User: The target is a DNA-binding helix-turn-helix protein from Bdellovibrionota: MQQLLTKTIVDNLADKLKCKKKVLSSYLGVTPTTLSMNIEKPFAEVKDNKFGKRLLSLLYVVDAIGKDLSLSPDVMRHILVMPKYRTKEGMFLDVVSAIHYGEFNDEFLVEVAKAALHSLREKFDRDNTPAKNSLYHQALDA
The starting design is a 65-residue minibinder: DEEIERLMSVLSSEKAREYFSEEELEEYISNLRALARGKFSSEFPKFMIDKLKDTVKDFLDIVNN

The two are predicted to dock like this:
């Protein structure tokens, strides 16, 4: 029986996000060298350490937002780093910073992603609504 | 600690208000205040400070020339 390699998870994430390993190392808070060393290990060897827990949390969120929310890789990368979830203490978190905050409830991380997506959709609606004094509104009132 | 206060001072400046939106500055300042309270694991404040410095790097380069 072959063991699950850490490389399998990392390659899956890089493909889903259409990003380089350097970007993944940034999300995980490790150097590219450390990422390369961990890739070579069976996942069982890293599963319970900080790297492995963060890798699983990232996989969970990317899976959820890619499947359930049908988001493109570009949009997924954007919302992973949009700090729109506000904690009780007044801290603004994105998915990446929330992974490092120390709350590893994966359902919570999806809520952080949803806060970013909600903010992005609200901004789009504002930016594409004609201004009150626009020609469009002048024409409507004519 | 000292880095947090430095960043807070720079990002509270009139130049920062001309460079960033009010929403952006609120996010940055709120995070710095929360980090200053020292509730986190030792690596989390470092991670957040490095992330913020990268995010506002262009502005810091302008202010420091």
């Amino acid at each position: 029986m072959q063991q699950l390699l850490t490389k399998t998870i990392v390659d899956n994430l890089a493909d889903k996000l259409k990003c380089k390993k350097k970007v993944l190392s940034s999300y995980l808070g490790v150097t590219p060298t450390t990422l390369s060393m961990n890739i070579e290990k069976p996942f069982a060897e890293v599963k319970d350490n900080k790297f492995g827990k963060r890798l699983l949390s990232l996989l969970y969120v990317v899976d959820a937002i890619g499947k359930d929310l049908s988001l493109s890789p570009d949009v997924m990368r954007h919302i992973l780093v949009m700090p729109k979830y506000r904690t009780k203490e007044g801290m603004f978190l994105d998915v990446v910073s929330a992974i490092h905050y120390g709350e590893f409830n994966d359902e919570f991380l999806v809520e952080v992603a949803k806060a970013a997506l909600h903010s992005l959709r609200e901004k789009f609606d504002r930016d594409n609504t004609p201004a009150k004094n626009s020609l469009y509104h002048q024409a409507l009132d004519a | 600690d000292e880095e947090i206060e430095r960043l807070m001072s720079v990002l509270s400046s009139e130049k920062a208000r001309e460079y960033f939106s009010e929403e952006e500055l609120e996010e940055y300042i709120s995070n710095l205040r929360a980090l200053a309270r020292g509730k986190f694991s030792s690596e989390f404040p470092k991670f957040m400070i490095d992330k913020l410095k990268d995010t506002v790097k262009d502005f810091l380069d302008i202010v420091n020339n």
Where do they meet?

Expert: The binder's third helix lies against a target strand carrying Met91 and Phe92, with Lys84 nearby. The following loop and fourth helix reach target Val96, Ser97, His100 and Tyr101, flanked by salt bridges. All structures and effects on binding here are computational predictions, not measurements.

User: What is the verdict on E23F/E26A/L35R/F40I?

Expert: Strongly detrimental, by prediction. Binder Glu23 gives up its salt bridge to target Lys84, while Glu26 only grazes the target to begin with. Binder Leu35 and Phe40 both rest on target Met91, where a charge and a smaller side chain may fit poorly. The variant has no reliable pose, so this is inference.

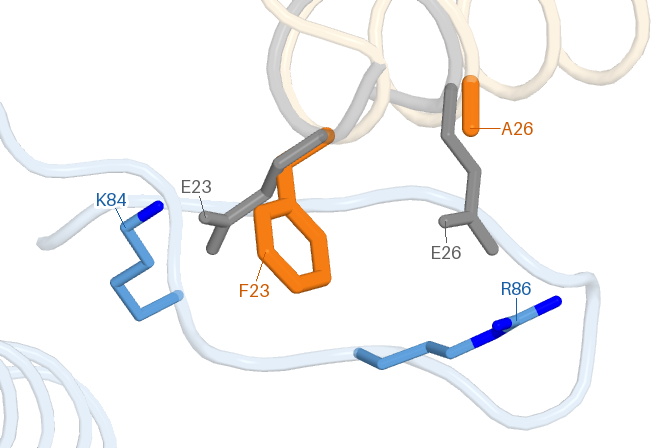
E23F/E26A overlaid on the earlier pose, with old side chains gray, new ones orange, and target Lys84 and Arg86 blue. These views use one predicted model apiece and draw its polar contacts as dashes; the discussion ignores those that don't recur across predictions.

User: With E23L/A34L/F44L/F47R, would the complex be more or less stable?

Expert: Much less stable in the model, with no dependable placement. Binder Phe44 and Phe47 normally cover the target surface around His100. Shrinking one and charging the other plausibly spoils that cover, though the four replacements cannot be separated.

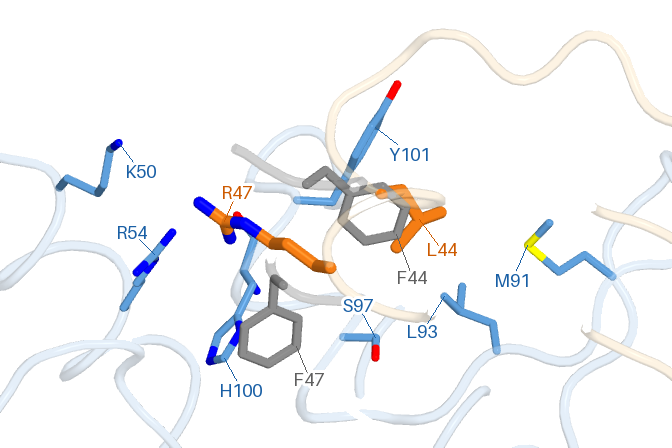
F47R/F44L with target Arg54, Met91, Ser97, His100 and Tyr101.

User: Would E23A/N31R make it bind any differently?

Expert: Yes, it is expected to bind far more weakly. Binder Asn31, in the third helix, hydrogen-bonds to the backbone of target Phe92. Arginine may be too long to do likewise, and alanine cannot form a salt bridge with target Lys84. The new contacts are uncertain.

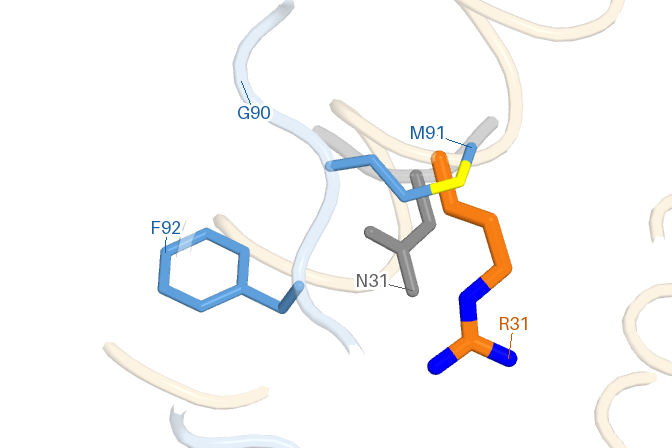
N31R overlaid on the earlier pose beside target Gly90, Met91 and Phe92.

User: And the verdict on E23A/N31H/A34G/L35F?

Expert: Predicted to be very harmful. This round alters the same salt bridge and hydrogen bond, plus two contacts with target Met91. Glycine could also loosen the binder's third helix, but there is no trustworthy pose to confirm a cause.

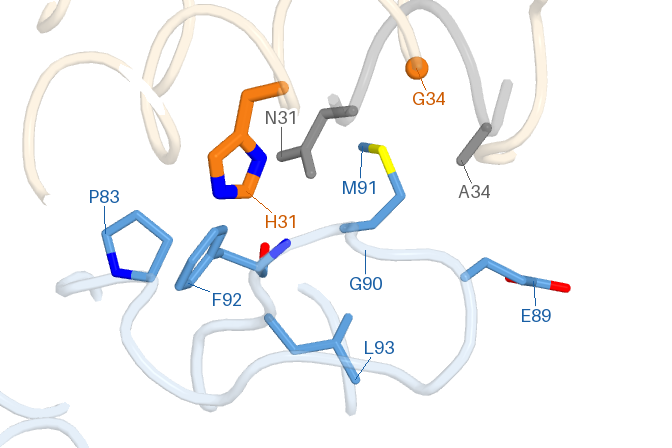
N31H/A34G near target Glu89, Gly90, Met91 and Phe92.

User: Would E27D/A34V/F44L/K51R stabilize or destabilize the complex?

Expert: It is computed to destabilize it greatly. Binder Glu27 and Lys51 pair with target Lys84 and Asp94, respectively, and their replacements keep the charges but change the reach. Binder Ala34 and Phe44 both touch target Met91, so packing may suffer too. Where the new side chains settle is unclear.

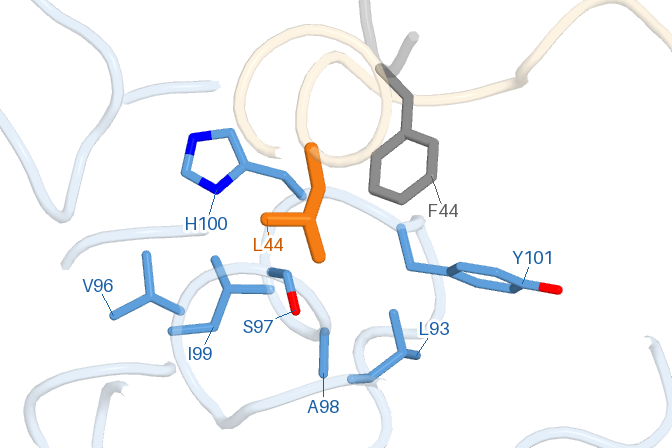
F44L overlaid on the earlier pose near target Ser97, His100 and Tyr101.

User: Does K39R/F44L change binding?

Expert: Yes, predicted binding is far weaker. Binder loop position 39 makes no lasting contact with either side chain. In the fourth helix, Phe44 touches target Met91, His100 and Tyr101, whereas leucine reaches only Tyr101. Losing the broad ring is the likelier cause, although it is not tested alone.

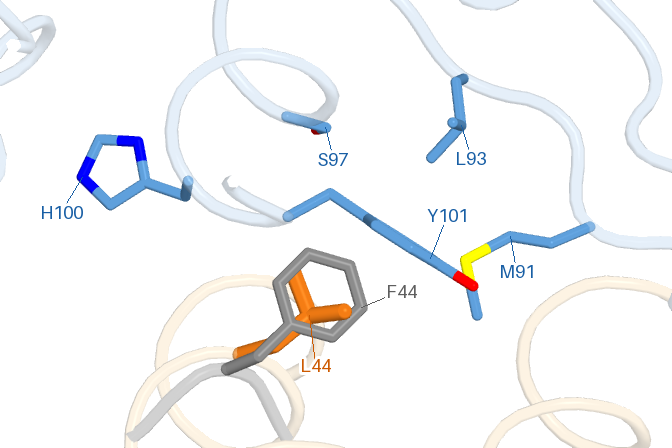
F44L with target Met91, His100 and Tyr101.

User: How does A34F/F40Y/F44V/F47Y fare?

Expert: It is modelled as detrimental, though less severely. Binder Phe34 adds target Glu89 to the Met91 contact, and Tyr47 hydrogen-bonds to target Asp94. Binder Glu27 also gains packing against target Lys84, and Lys51 a hydrogen bond to the backbone of target Val81. However, binder Tyr40 disengages, Val44 and Leu35 lose target Met91, and Met48 shifts from target Ser97 to Met91. The new contacts apparently fail to make up for the original packing.

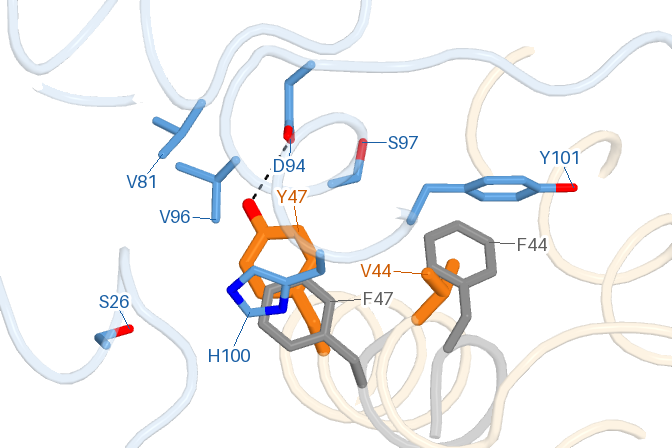
F47Y/F44V among target Asp94, Val96, His100 and Tyr101.

User: If E27M/S30T/A34V/K51E goes in, is the complex more or less stable?

Expert: Far less stable, the prediction says, and its geometry is unresolved. Binder position 27 loses the charge that pairs with target Lys84, and Glu51 could repel target Asp94. The replacements at 30 and 34 also put branched side chains where the helix meets the target strand.

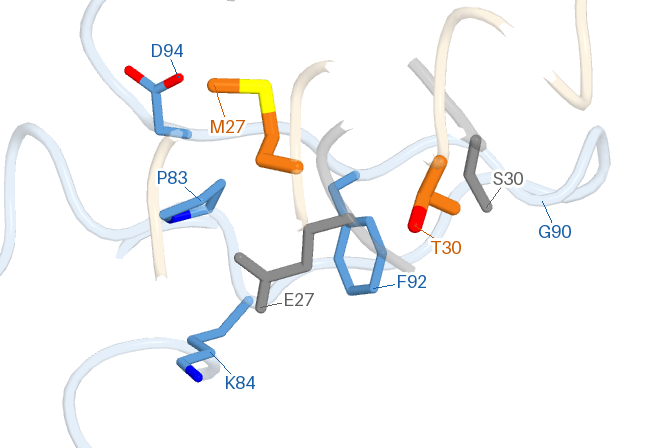
E27M/S30T near target Pro83, Lys84 and Phe92.

User: Would K39H/F40E bind any differently?

Expert: Yes, much more weakly in the model. Both positions lie in the binder's loop, but only Phe40 holds steady contacts, with target Met91 and Tyr101. A carboxylate probably suits those largely nonpolar partners badly, though no convincing pose emerges.

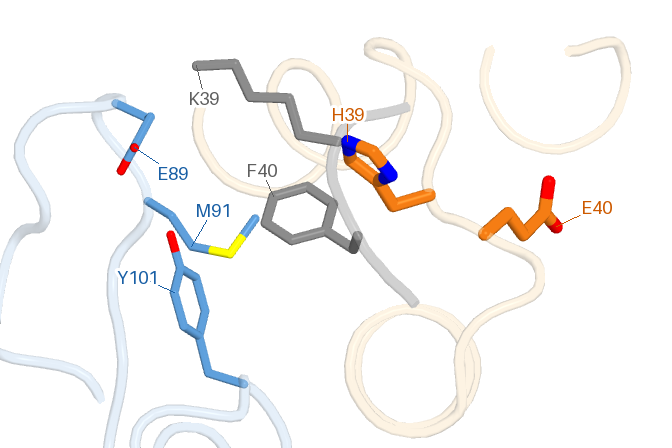
F40E/K39H overlaid on the earlier pose near target Glu89, Met91 and Tyr101.

User: What is the call on E23P/E26L?

Expert: Detrimental, as computed. Neither new residue keeps in contact with the target, and target Lys84 loses its salt bridges to both binder Glu23 and the unchanged Glu27, which now leans on target Pro83. Proline may also disturb the third helix. The starting sequence remains the best design so far.

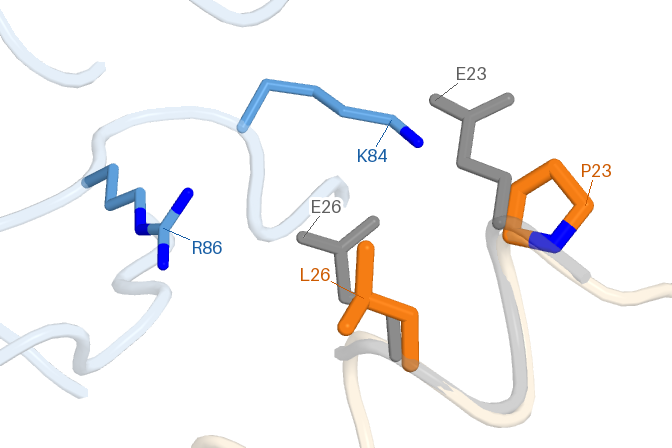
E23P/E26L beside target Lys84 and Arg86.

User: Would E27Q/K51R make the complex more or less stable?

Expert: More stable, by prediction. Binder Gln27 trades the salt bridge with target Lys84 for a hydrogen bond to the backbone of target Pro83, while staying against Phe92. Its amide can donate a hydrogen bond, which a carboxylate cannot. Binder Arg51 keeps the salt bridge to target Asp94 and adds packing against Val96. Either or both could explain the gain, and both carry forward.

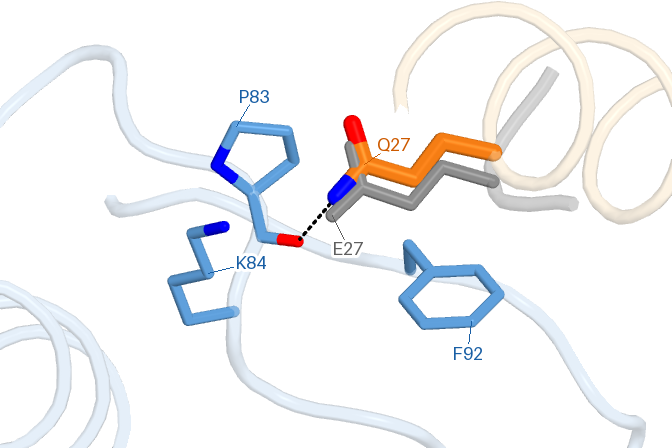
E27Q with target Pro83, Lys84 and Phe92.

User: Does adding N31A/L35I/F40Y/R51K change binding relative to that design?

Expert: Yes, expected binding is far weaker, with no settled pose. Alanine removes the binder amide that bonds to the backbone of target Phe92, and position 51 reverts to lysine. Positions 35 and 40 keep similar chemistry, but their new shapes may fit target Met91 less well.

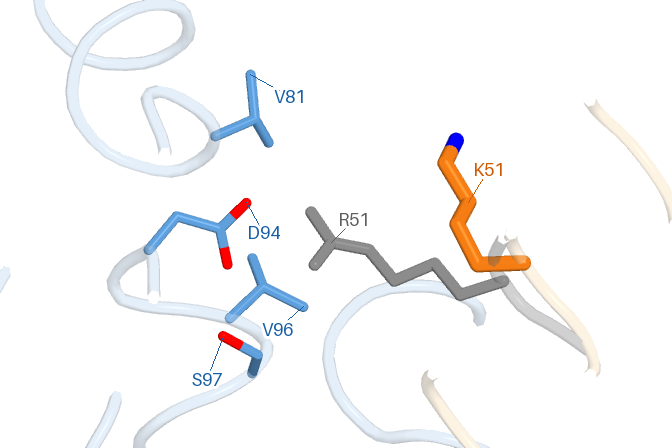
R51K overlaid on the earlier pose near target Val81, Asp94 and Val96.

User: Your verdict on Q27Y/N31V/A34K/F44Y?

Expert: Heavily detrimental in the prediction. Both binder amides that bond to the target backbone are replaced, a charge arrives at a position facing target Met91, and the ring at 44 gains a hydroxyl. Without a credible pose, none can be singled out.

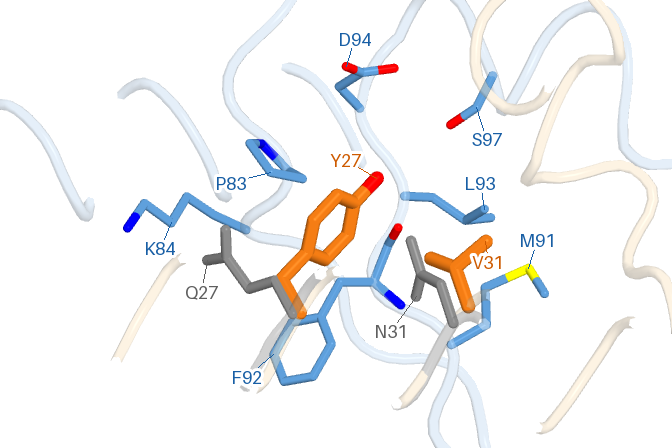
Q27Y/N31V overlaid on the earlier pose near target Pro83, Met91 and Phe92.

User: Is the complex more or less stable with E23D/F44L?

Expert: Much less stable, as modelled. Aspartate may be too short to reach target Lys84, and leucine again removes the ring lying against target Met91, His100 and Tyr101. The arrangement is uncertain, but the result matches the earlier rounds containing F44L.

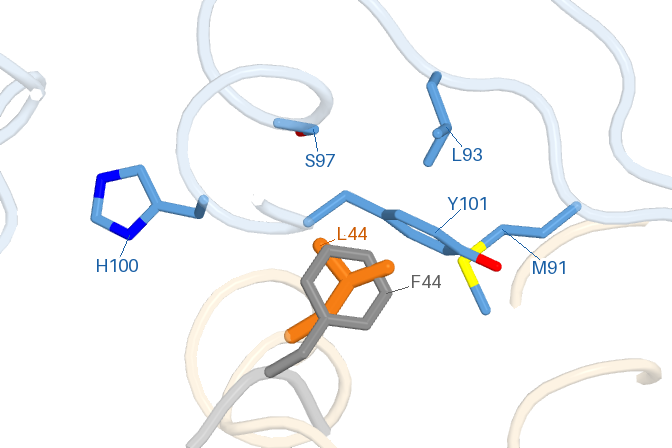
F44L beside target Met91, Leu93, His100 and Tyr101.

User: Would E23I/A34S/F40V/F47I alter binding?

Expert: Yes, it is predicted to weaken sharply. In the best design so far, binder Phe47 lies against target Gly29, Val96 and His100. The replacements at 40 and 47 stay hydrophobic but probably cover less surface. The salt bridge from binder Glu23 also goes and position 34 turns polar, and no firm pose distinguishes these effects.

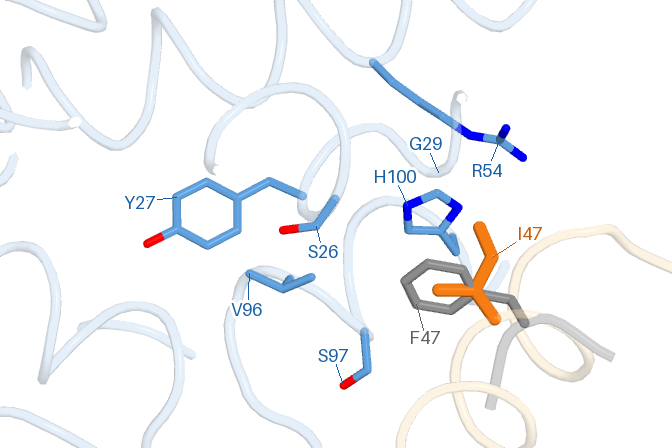
F47I overlaid on the earlier pose near target Gly29, Val96 and His100.

User: How does E23I/F47S come out?

Expert: Very unfavorably, by computation. Isoleucine cannot pair with the charge of target Lys84, and serine is probably too small and polar to replace the binder's ring against target Val96 and His100. The variant cannot be placed reliably.

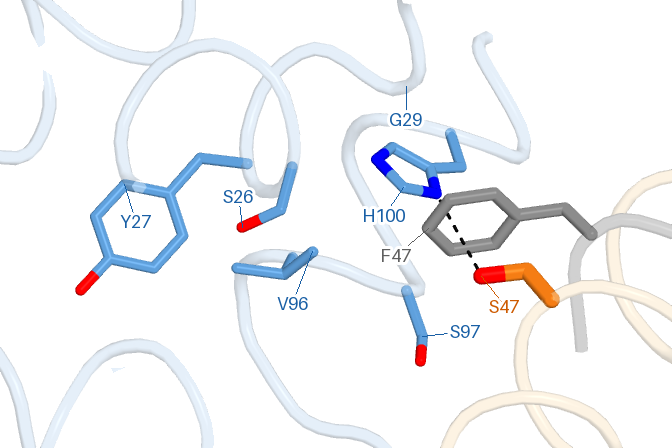
F47S with target Gly29, Val96 and His100.

User: Would Q27V/A34Y/L35S/F44N raise or lower the complex's stability?

Expert: Predicted stability falls steeply. Binder Leu35 and Phe44 become smaller and polar, likely uncovering target Met91, while Val27 has no amide to offer target Pro83. Whether tyrosine fits at 34 is unknown, since the pose is doubtful.

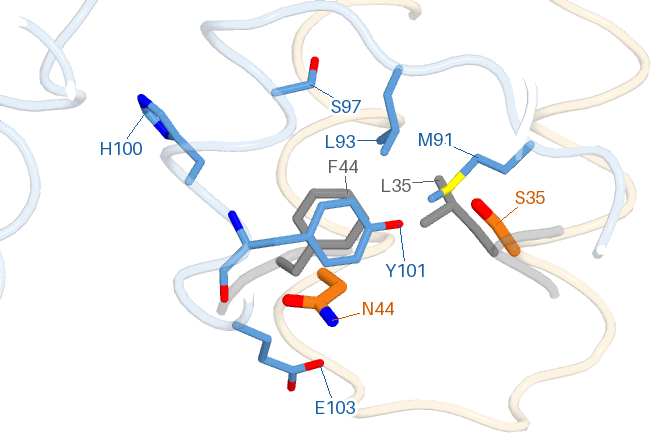
F44N/L35S near target Met91, His100 and Tyr101.

User: Would E26Y/S30T/A34L/T55Y bind differently from the best design so far?

Expert: Yes, more strongly, according to the prediction. Binder Tyr26 rests against target Phe92, which glutamate only brushes, and Thr30 keeps serine's contact with that ring. Binder Leu34 covers target Gly90 as well as Met91, although Asn31 loses its Met91 contact. Position 55 in the fourth helix, previously out of steady contact, now just grazes target Val81. Broader nonpolar cover of the strand may explain the gain, but no replacement is isolated. All four are kept.

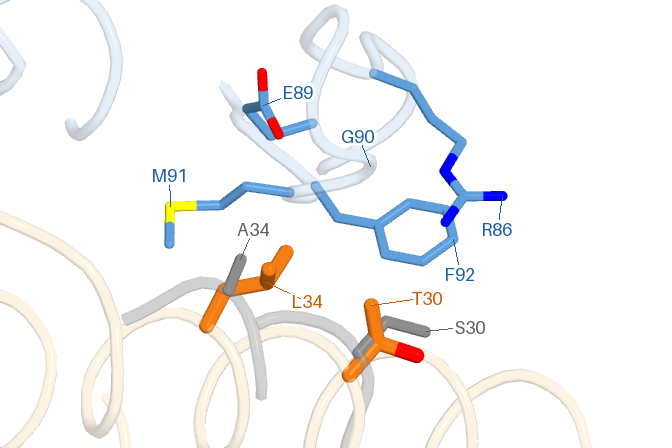
A34L/S30T with target Gly90, Met91 and Phe92.

User: Which design is best overall?

Expert: The one carrying E26Y/E27Q/S30T/A34L/K51R/T55Y. It has a confidently modelled interface and is predicted to be far better than the start: DEEIERLMSVLSSEKAREYFSEEELYQYITNLRLLARGKFSSEFPKFMIDRLKDYVKDFLDIVNN

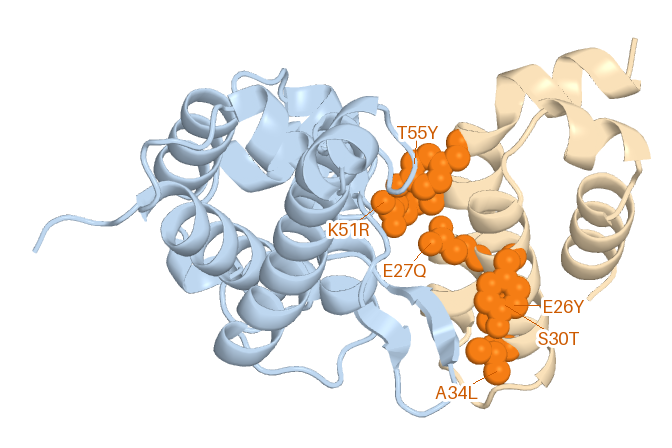
The whole final complex, with the target pale blue, the binder pale orange and side chains that differ from the start as orange spheres.

User: So what does this target want from a binder?

Expert: The predictions favor close packing along the target strand: binder Tyr26, Gln27 and Thr30 against target Phe92, and leucines at 34 and 35 against target Met91. They also favor the short amide of binder Asn31 for bonding to that strand's backbone. Phenylalanines at binder positions 40, 44 and 47 cover target Met91, Val96, His100 and Tyr101, with binder Met48 against target Ser97. Complementary charges surround this core: binder Glu23 with target Lys84, binder Glu43 with target Lys50 and Arg54, and binder Arg51 with target Asp94.

The predictions argue against shrinking those rings, putting charged or small polar residues at 35, 40, 44 or 47, or reversing the charge at 51. Every variant that alters binder Glu23, Asn31, Leu35 or one of those phenylalanines fares worse, though always alongside other changes. Positions 26, 27, 30, 34 and 51 offer more room, depending on context: S30T, A34L and K51R each appear in both a favored and a disfavored combination. The favored designs extend the packing while leaving the aromatic core intact.